# Side-chain edits to a minibinder against cyclic pyranopterin monophosphate synthase

The starting design is a 63-residue minibinder with three helices, two of which rest against the bacterial enzyme cyclic pyranopterin monophosphate synthase.

Target sequence: MSKLTHLDEQGNARMVDVGGKPVTRRTAVATGRIAMSAEALSAIRDGEVPKGDVLAAARIAGIMAAKKVGELIPLCHPLALDSVSIEFAFDDGGLRATATATLDGKTGVEMEALTATSVALLTIYDMAKAIDKAMTIADIRLLSKTGGKSGDWRAPA

Starting design: SESKGEIALEILKRFKKKAEILKGELPLAEDFEKVFRDQMKIYGITDEELIKEYIAQIFEALQ

Here is the predicted structure of the unmutated complex.
Amino acid sequence: MSKLTHLDEQGNARMVDVGGKPVTRRTAVATGRIAMSAEALSAIRDGEVPKGDVLAAARIAGIMAAKKVGELIPLCHPLALDSVSIEFAFDDGGLRATATATLDGKTGVEMEALTATSVALLTIYDMAKAIDKAMTIADIRLLSKTGGKSGDWRAPA
Amino acid sequence: SESKGEIALEILKRFKKKAEILKGELPLAEDFEKVFRDQMKIYGITDEELIKEYIAQIFEALQ
């Protein structure tokens, strides 16, 4: 089974053929963080953002975006995900979003997890920007993937 | 001027489209209700019978 690549010998982008790969249970976990003022964080935690429940909106938007990756990322295959979930954790100066995507298929779901995370964080920014325009999204990265023929992968600690 | 009933219906149509994209993501049902009710509150729409009917339609689209 060949590994997925996005470049030919001339360095041009191309869509990788995955037709010979086995169907397996593929899981990917991605994470990212949005830093914000104490005022914005308190407003989100206490349900005081005028536009409404920030985390509910962010979860909907992120999961919807994960299902649209094939429309957004030119070389990603359209996929029928089995599940996507997003969890949020508060810390001393921000929010961490962590997305898990799963599918039985021939292609990994890393981009779906990363996209879900990214759009959830963008939605948090959009809903709280009236309180803090200086919010900063950072540390968007893959944490782990499983189910590919090349084996499981986990980010360094 | 656009009536509150017309605004609520337009919002419902948008939410049903989102629910159709997310068909099968049943854990999102609670999130959909929260966000839809937030929109009703923003536009001053308080008819609880109407709101419940529209939420049921969103849930049907999500299934």

On the binder's first helix, K18, I21 and L22 gather around target M64, and in the following loop E25 forms a salt bridge with target K67. The second helix lays L28, D31, F32, K34 and V35 along the target helix that bears A56, A57, R59, I60 and I63. Farther on, binder D38 and I42 meet a target loop made up of K51, G52 and D53.

Every structure and binding outcome here comes from computation, and nothing has been measured. Each variant is built on the best design so far, called the working design, and is compared with it.

1. Would F32I/Y43H hurt how this binder sticks to the target? Result: No, it should help, according to the prediction. Isoleucine at binder position 32 lies against target I60, as the phenylalanine did, and neither tyrosine nor histidine at 43 keeps a steady hold on the target. The contacts do not explain the gain or show which edit provides it. Both edits enter the working design.

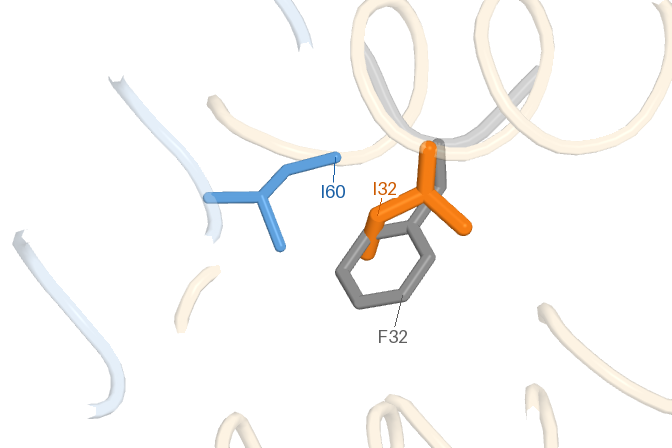
F32I beside target I60, with the old side chain in gray, the new one in orange and the target in blue. Here and below, any dashes link polar atoms that lie close in one sampled model; the discussion ignores those that don't recur across predictions.

2. Is L28Y/D31L likely to be harmful to binding? Result: Yes, it is predicted to be very harmful. In the working design, binder L28 rests on target R59 and I63, while binder D31 touches A56 and I60 and pairs its charge with R59. The variant cannot be placed on the target with confidence, so its contacts are unknown. Leucine cannot make the salt bridge and tyrosine may be too bulky, and either could contribute. Neither edit is kept.

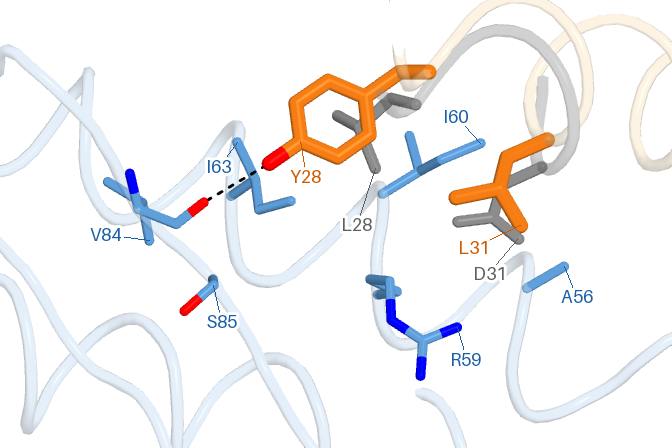
L28Y and D31L with target A56, R59, I60, I63, V84 and S85.

3. Tighter or looser binding after L22D/L28A? Result: Much looser, by prediction. Binder L22 normally covers target I63, M64 and K67, and binder L28 also leans on I63. No reliable bound arrangement emerges for the variant. Putting a carboxylate against a greasy surface while cutting another leucine down to a methyl group plausibly removes much of the hydrophobic packing. The working design keeps both leucines.

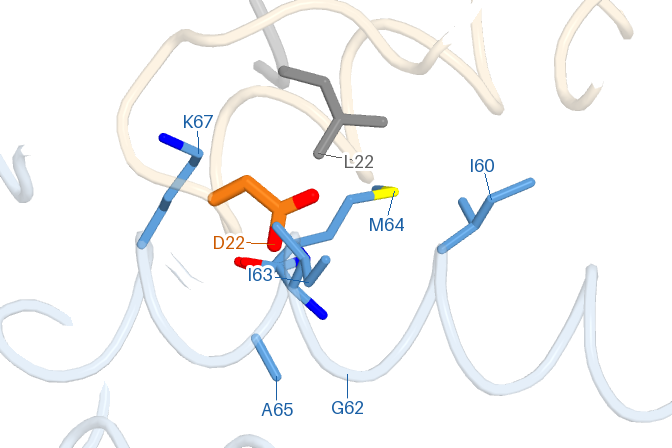
L22D, laid onto the earlier design's pose, near target I60, I63, M64 and K67.

4. Would I21E weaken the binder's hold? Result: Yes, it's predicted to hurt. Binder I21 packs against target M64 and K68, whereas the glutamate forms a salt bridge with K68 and lets go of M64. An ion pair that competes with water often contributes little, and this one seems to be worth less than the nonpolar contact it replaces. I21 stays.

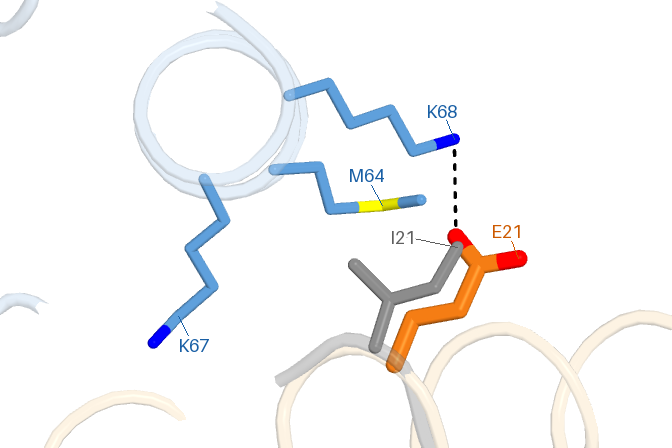
I21E alongside target M64, K67 and K68.

5. Is L28E likely to damage binding? Result: Yes, the predicted damage is large. Leucine at binder position 28 touches target R59 and I63, but glutamate retains only I63, and binder L22 also slips off target K67. Although an arginine is close by, the new acid makes no salt bridge with it. The site appears to need a hydrocarbon side chain, and the edit is dropped.

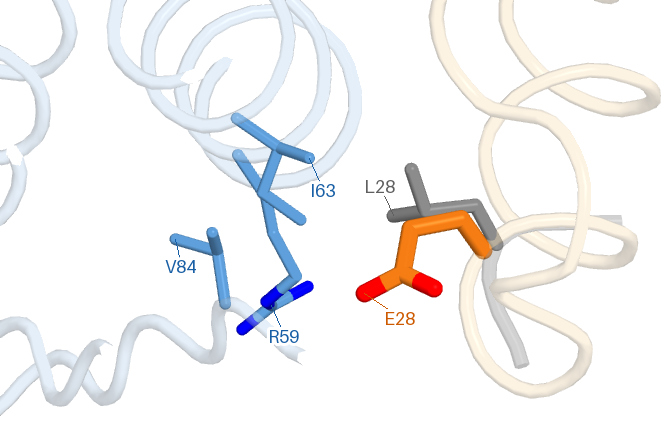
L28E with target R59, I63 and V84.

6. Does L22R/D38H make binding tighter or looser? Result: Far looser, as modelled. These edits affect opposite ends of the interface, where binder L22 sits on target I63, M64 and K67, and binder D38 touches target G52 and hydrogen-bonds to the backbone of D53. The variant has no dependable pose to inspect. Arginine would bring charge to a largely nonpolar patch and histidine may not reproduce the hydrogen bond, but their effects cannot be separated. Both are set aside.

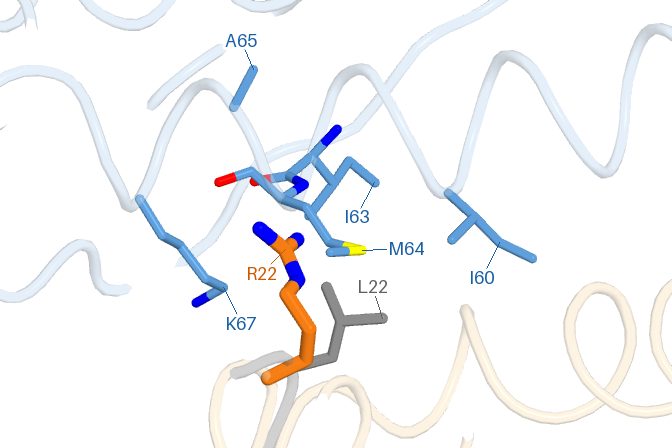
L22R, superimposed on the earlier design's pose, with target I60, I63, M64 and K67.

7. Would I32V hurt binding? Result: No, the prediction shows no real effect. Valine is one carbon smaller than isoleucine and still reaches target I60. Binder L22 loses its contact with target K67, at no evident cost. Position 32 seems to tolerate this small trim, but with nothing gained the working design retains I32.

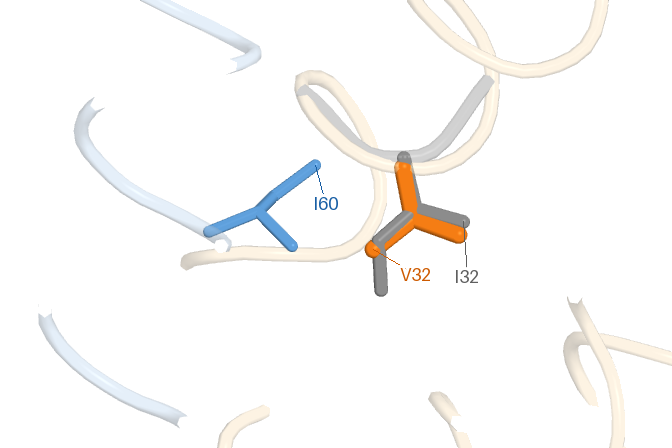
I32V next to target I60.

8. Is K18M/L22V likely to be harmful? Result: No, it is predicted to be beneficial. Methionine at binder position 18 keeps the contact with target M64, and valine at 22 holds target I63 and M64 while giving up K67. Elsewhere, binder E25 gains a hydrogen bond to the backbone of target V84, binder L28 reaches target I60, and binder K34 meets target D53. A shorter side chain at 22 may let the binder settle closer, though this pair alone cannot assign the credit. Both edits are carried forward.

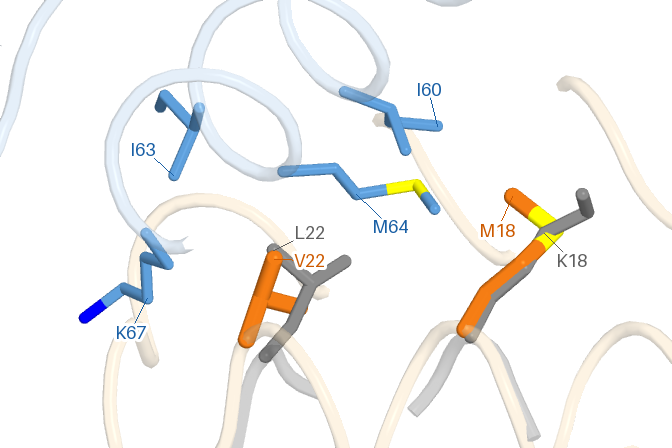
K18M and L22V facing target I60, I63, M64 and K67.

9. Tighter or looser after V22L/V35A? Result: Predicted binding is much looser. Leucine at binder position 22 regains target K67 and binder M18 picks up I60, but the E25 hydrogen bond to target V84 and the L28 contact with target I60 disappear. Meanwhile, binder V35 had nestled among target A56, A57 and I60, and the alanine only grazes I60. Extra bulk at one site and a gap at the other could both matter. The two valines remain.

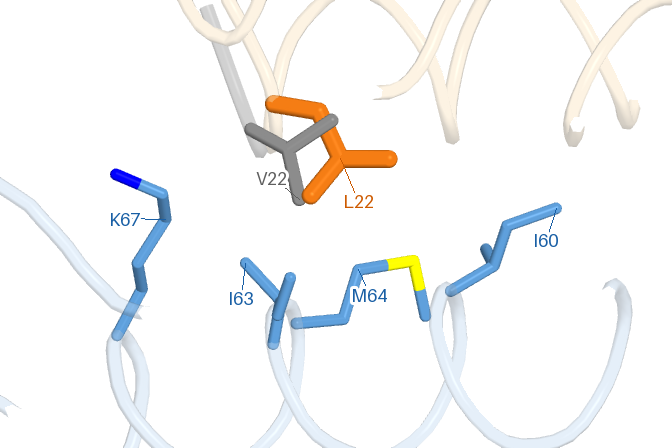
V22L with target I60, I63, M64 and K67.

10. Would V22M hurt how the binder sticks? Result: Yes, it's predicted to hurt badly. The methionine keeps target M64 but trades I63 for I60, which binder M18 now touches too. Binder E25 loses its hydrogen bond to target V84, L28 leaves target I60, and K34 leaves target D53. Since this is a single edit, it suggests that a longer side chain at 22 disturbs the fit well beyond its own neighborhood. V22 is retained.

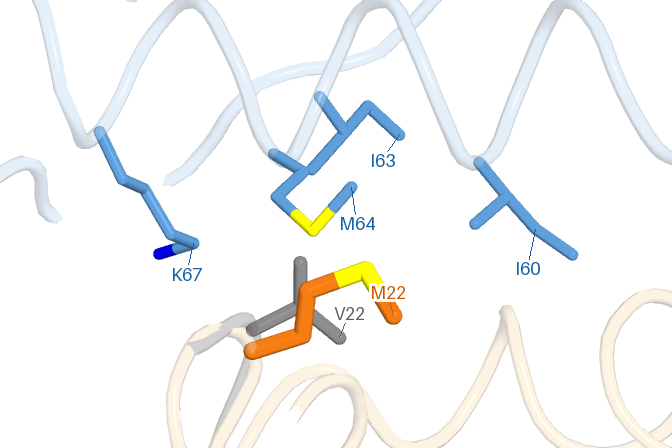
V22M among target I60, I63, M64 and K67.

11. Is L28F likely to harm binding? Result: Yes, severe harm is predicted. Binder L28 spans target R59, I60 and I63, while phenylalanine keeps R59 and I63 and misses I60. Both side chains are hydrophobic, so shape is the likelier issue, with a flat, rigid ring fitting less well than leucine's forked tip. The working design is unchanged.

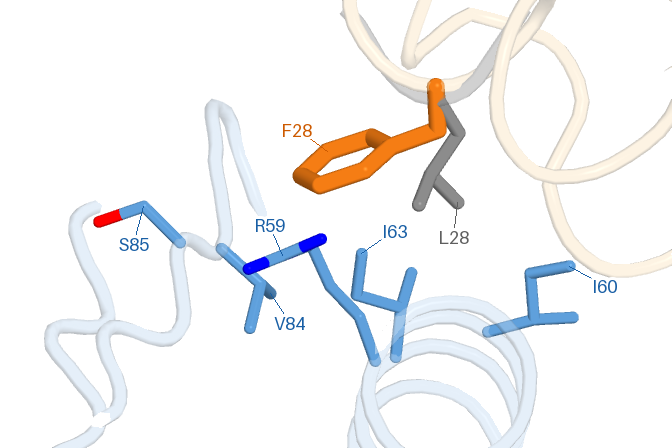
L28F near target R59, I60, I63, V84 and S85.

12. Is binding tighter or looser with K23Q? Result: Neither, really, in the prediction. Binder position 23 lies in the loop after the first helix, and neither lysine nor glutamine makes lasting contact with the target. Removing this charge probably leaves the interface as it was. The edit is not adopted.

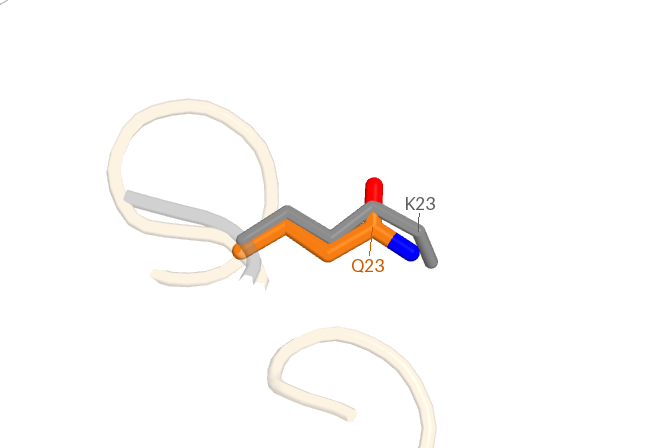
K23Q on the binder, with no target residue near enough to draw.

13. Would E2K/A29K get in the way of binding? Result: No, little change is expected. Binder position 2 is near the start of the chain and 29 is in the second helix, and neither engages the target steadily before or after the edits. Position 29 directly follows L28, but consecutive residues in a helix point about 100 degrees apart, which probably explains the tolerance. Neither edit is taken up.

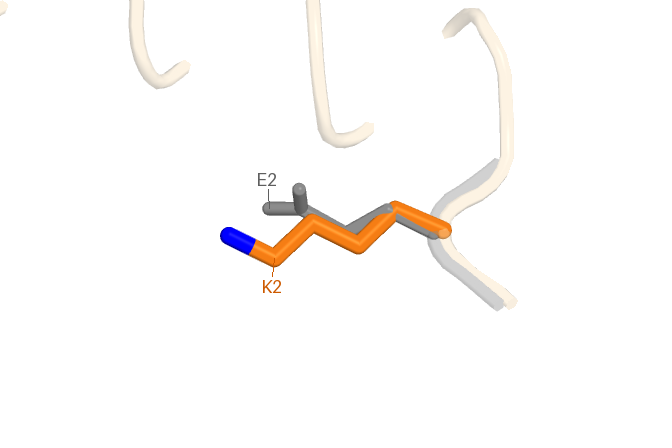
E2K on the binder, with no target residue within drawing range.

14. Is V22F/Q39G likely to be harmful to binding? Result: Yes, the computed loss is large. Phenylalanine at binder position 22 adds target I60 and K67 to valine's I63 and M64, and binder M18 also reaches I60. However, binder I21 loses target K68, and binder E25 loses both I63 and its hydrogen bond to V84. Binder Q39 only brushed target K51, and glycine makes no steady contact. The ring may wedge its neighbors away, and glycine may destabilize the second helix. Both edits are discarded.

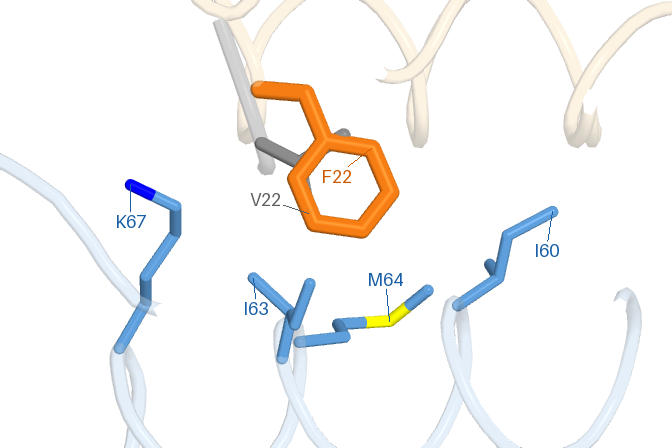
V22F against target I60, I63, M64 and K67.

15. Tighter or looser binding after M18K/E53R? Result: Neither, as far as the prediction goes. Lysine at binder position 18 lies on target M64 just as methionine does, presumably through its hydrocarbon stem. Binder position 53, in the third helix, has no stable target contact with either residue. This hints that L22V mattered more than K18M in variant 8, although the accompanying E53R leaves some doubt. The working design keeps M18 and E53.

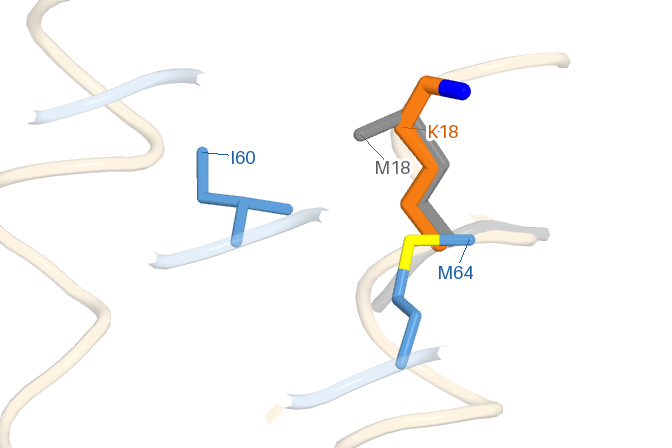
M18K beside target I60 and M64.

16. Would I21F/K34Y hurt the binder's grip? Result: Yes, it's predicted to hurt a great deal. Before the edits, binder I21 contacts target M64 and K68, and binder K34 contacts target D53. Afterward, the binder's placement is too uncertain to read any contacts. One or both aromatic rings may be too large for the space available, and neither is kept.

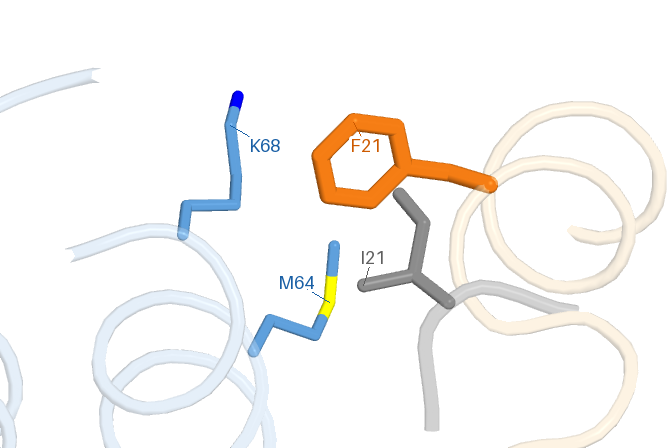
I21F with target M64 and K68.

17. Is L28V likely to be bad for binding? Result: Yes, it is predicted to be harmful. Valine at binder position 28 still touches target I60 and I63 but no longer reaches R59. The penalty is milder than with glutamate or phenylalanine, which fits a site that prefers a branched aliphatic side chain with leucine's length. L28 stays.

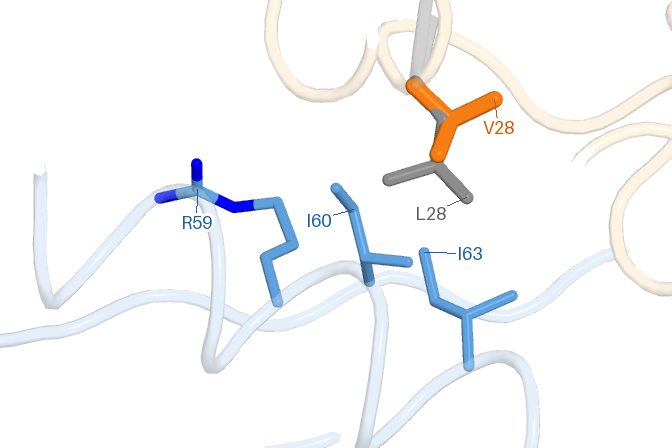
L28V facing target R59, I60 and I63.

18. Does D38A tighten or loosen binding? Result: It loosens predicted binding. Binder D38 sits against target G52 and hydrogen-bonds to the backbone of target D53. Alanine's methyl group cannot form that bond and only skims target K51 and G52, and binder K34 loses target D53 as well. The aspartate seems to tether this end of the helix to the target loop, and it is retained.

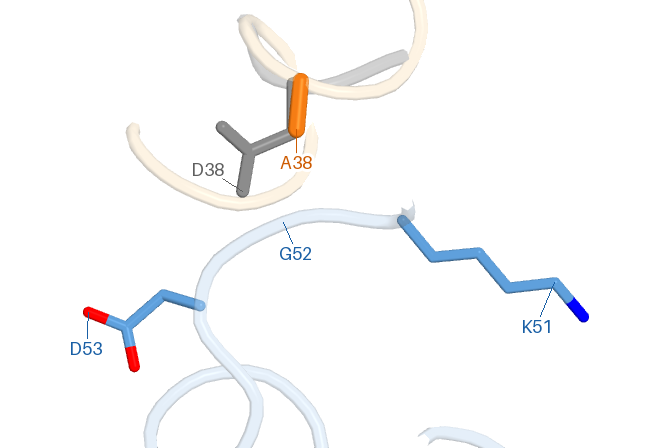
D38A by target K51, G52 and D53.

19. Would I32F hurt how this binder sticks? Result: No, it is actually predicted to help. Both side chains rest on target I60, while binder K34 shifts from target D53 to A56. The larger ring may cover I60 more fully, though the contacts do not settle this. The edit reverses half of variant 1, so either Y43H supplied that earlier gain or the preference at 32 depends on the surrounding edits. F32 joins the working design.

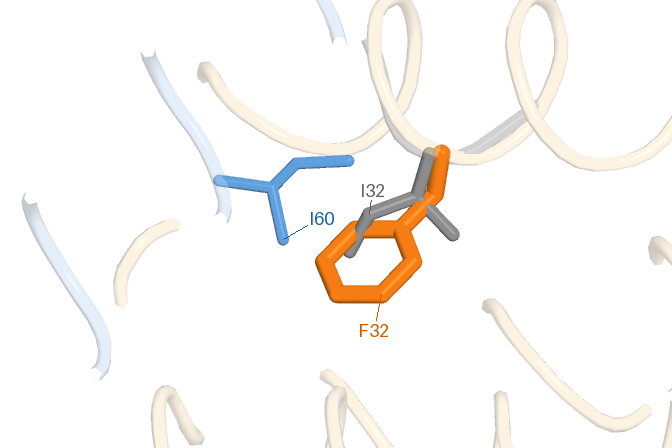
I32F alongside target I60.

The best design overall is variant 19, which differs from the start by K18M/L22V/Y43H. Its predicted binding is far better than that of the starting design, and its interface is modelled with confidence.

Final design: SESKGEIALEILKRFKKMAEIVKGELPLAEDFEKVFRDQMKIHGITDEELIKEYIAQIFEALQ

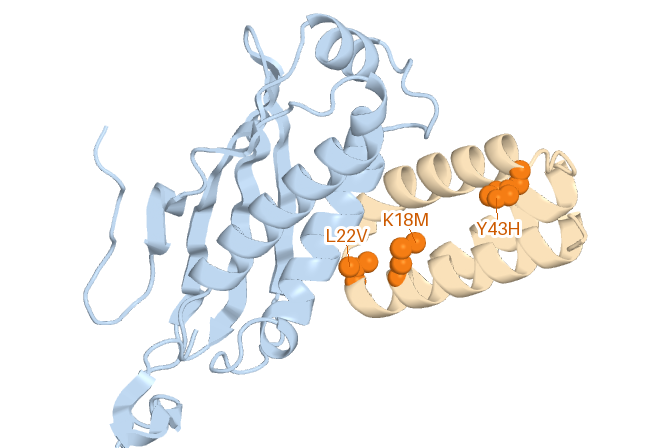
The whole final complex, with the target in pale blue, the binder in pale orange and the side chains that differ from the start as orange spheres.

Against this target, the predictions favor closely fitted nonpolar side chains along the helix carrying A56, A57, I60, I63 and M64. On the binder, that means isoleucine at 21, a compact valine at 22 and leucine at 28, which outperforms every replacement tried. Valine at 35 also looks important, although it is only changed as part of a pair. Position 32 accepts several hydrophobic residues, with phenylalanine preferred in the final setting, and position 18 appears to take either methionine or lysine.

Around that core, the favored design uses acidic side chains with specific partners. Binder E25 pairs with target K67 and bonds to the backbone of V84, binder D31 pairs with target R59, and binder D38 bonds to the backbone of target D53. Of these, only D38 is tested by a single edit. The predictions argue against acids at 21 or 28, longer side chains at 22, a ring or a shorter side chain at 28, and removing the hydrogen bond at 38. Charge changes away from the interface, at binder positions 2, 23, 29 and 53, make little predicted difference.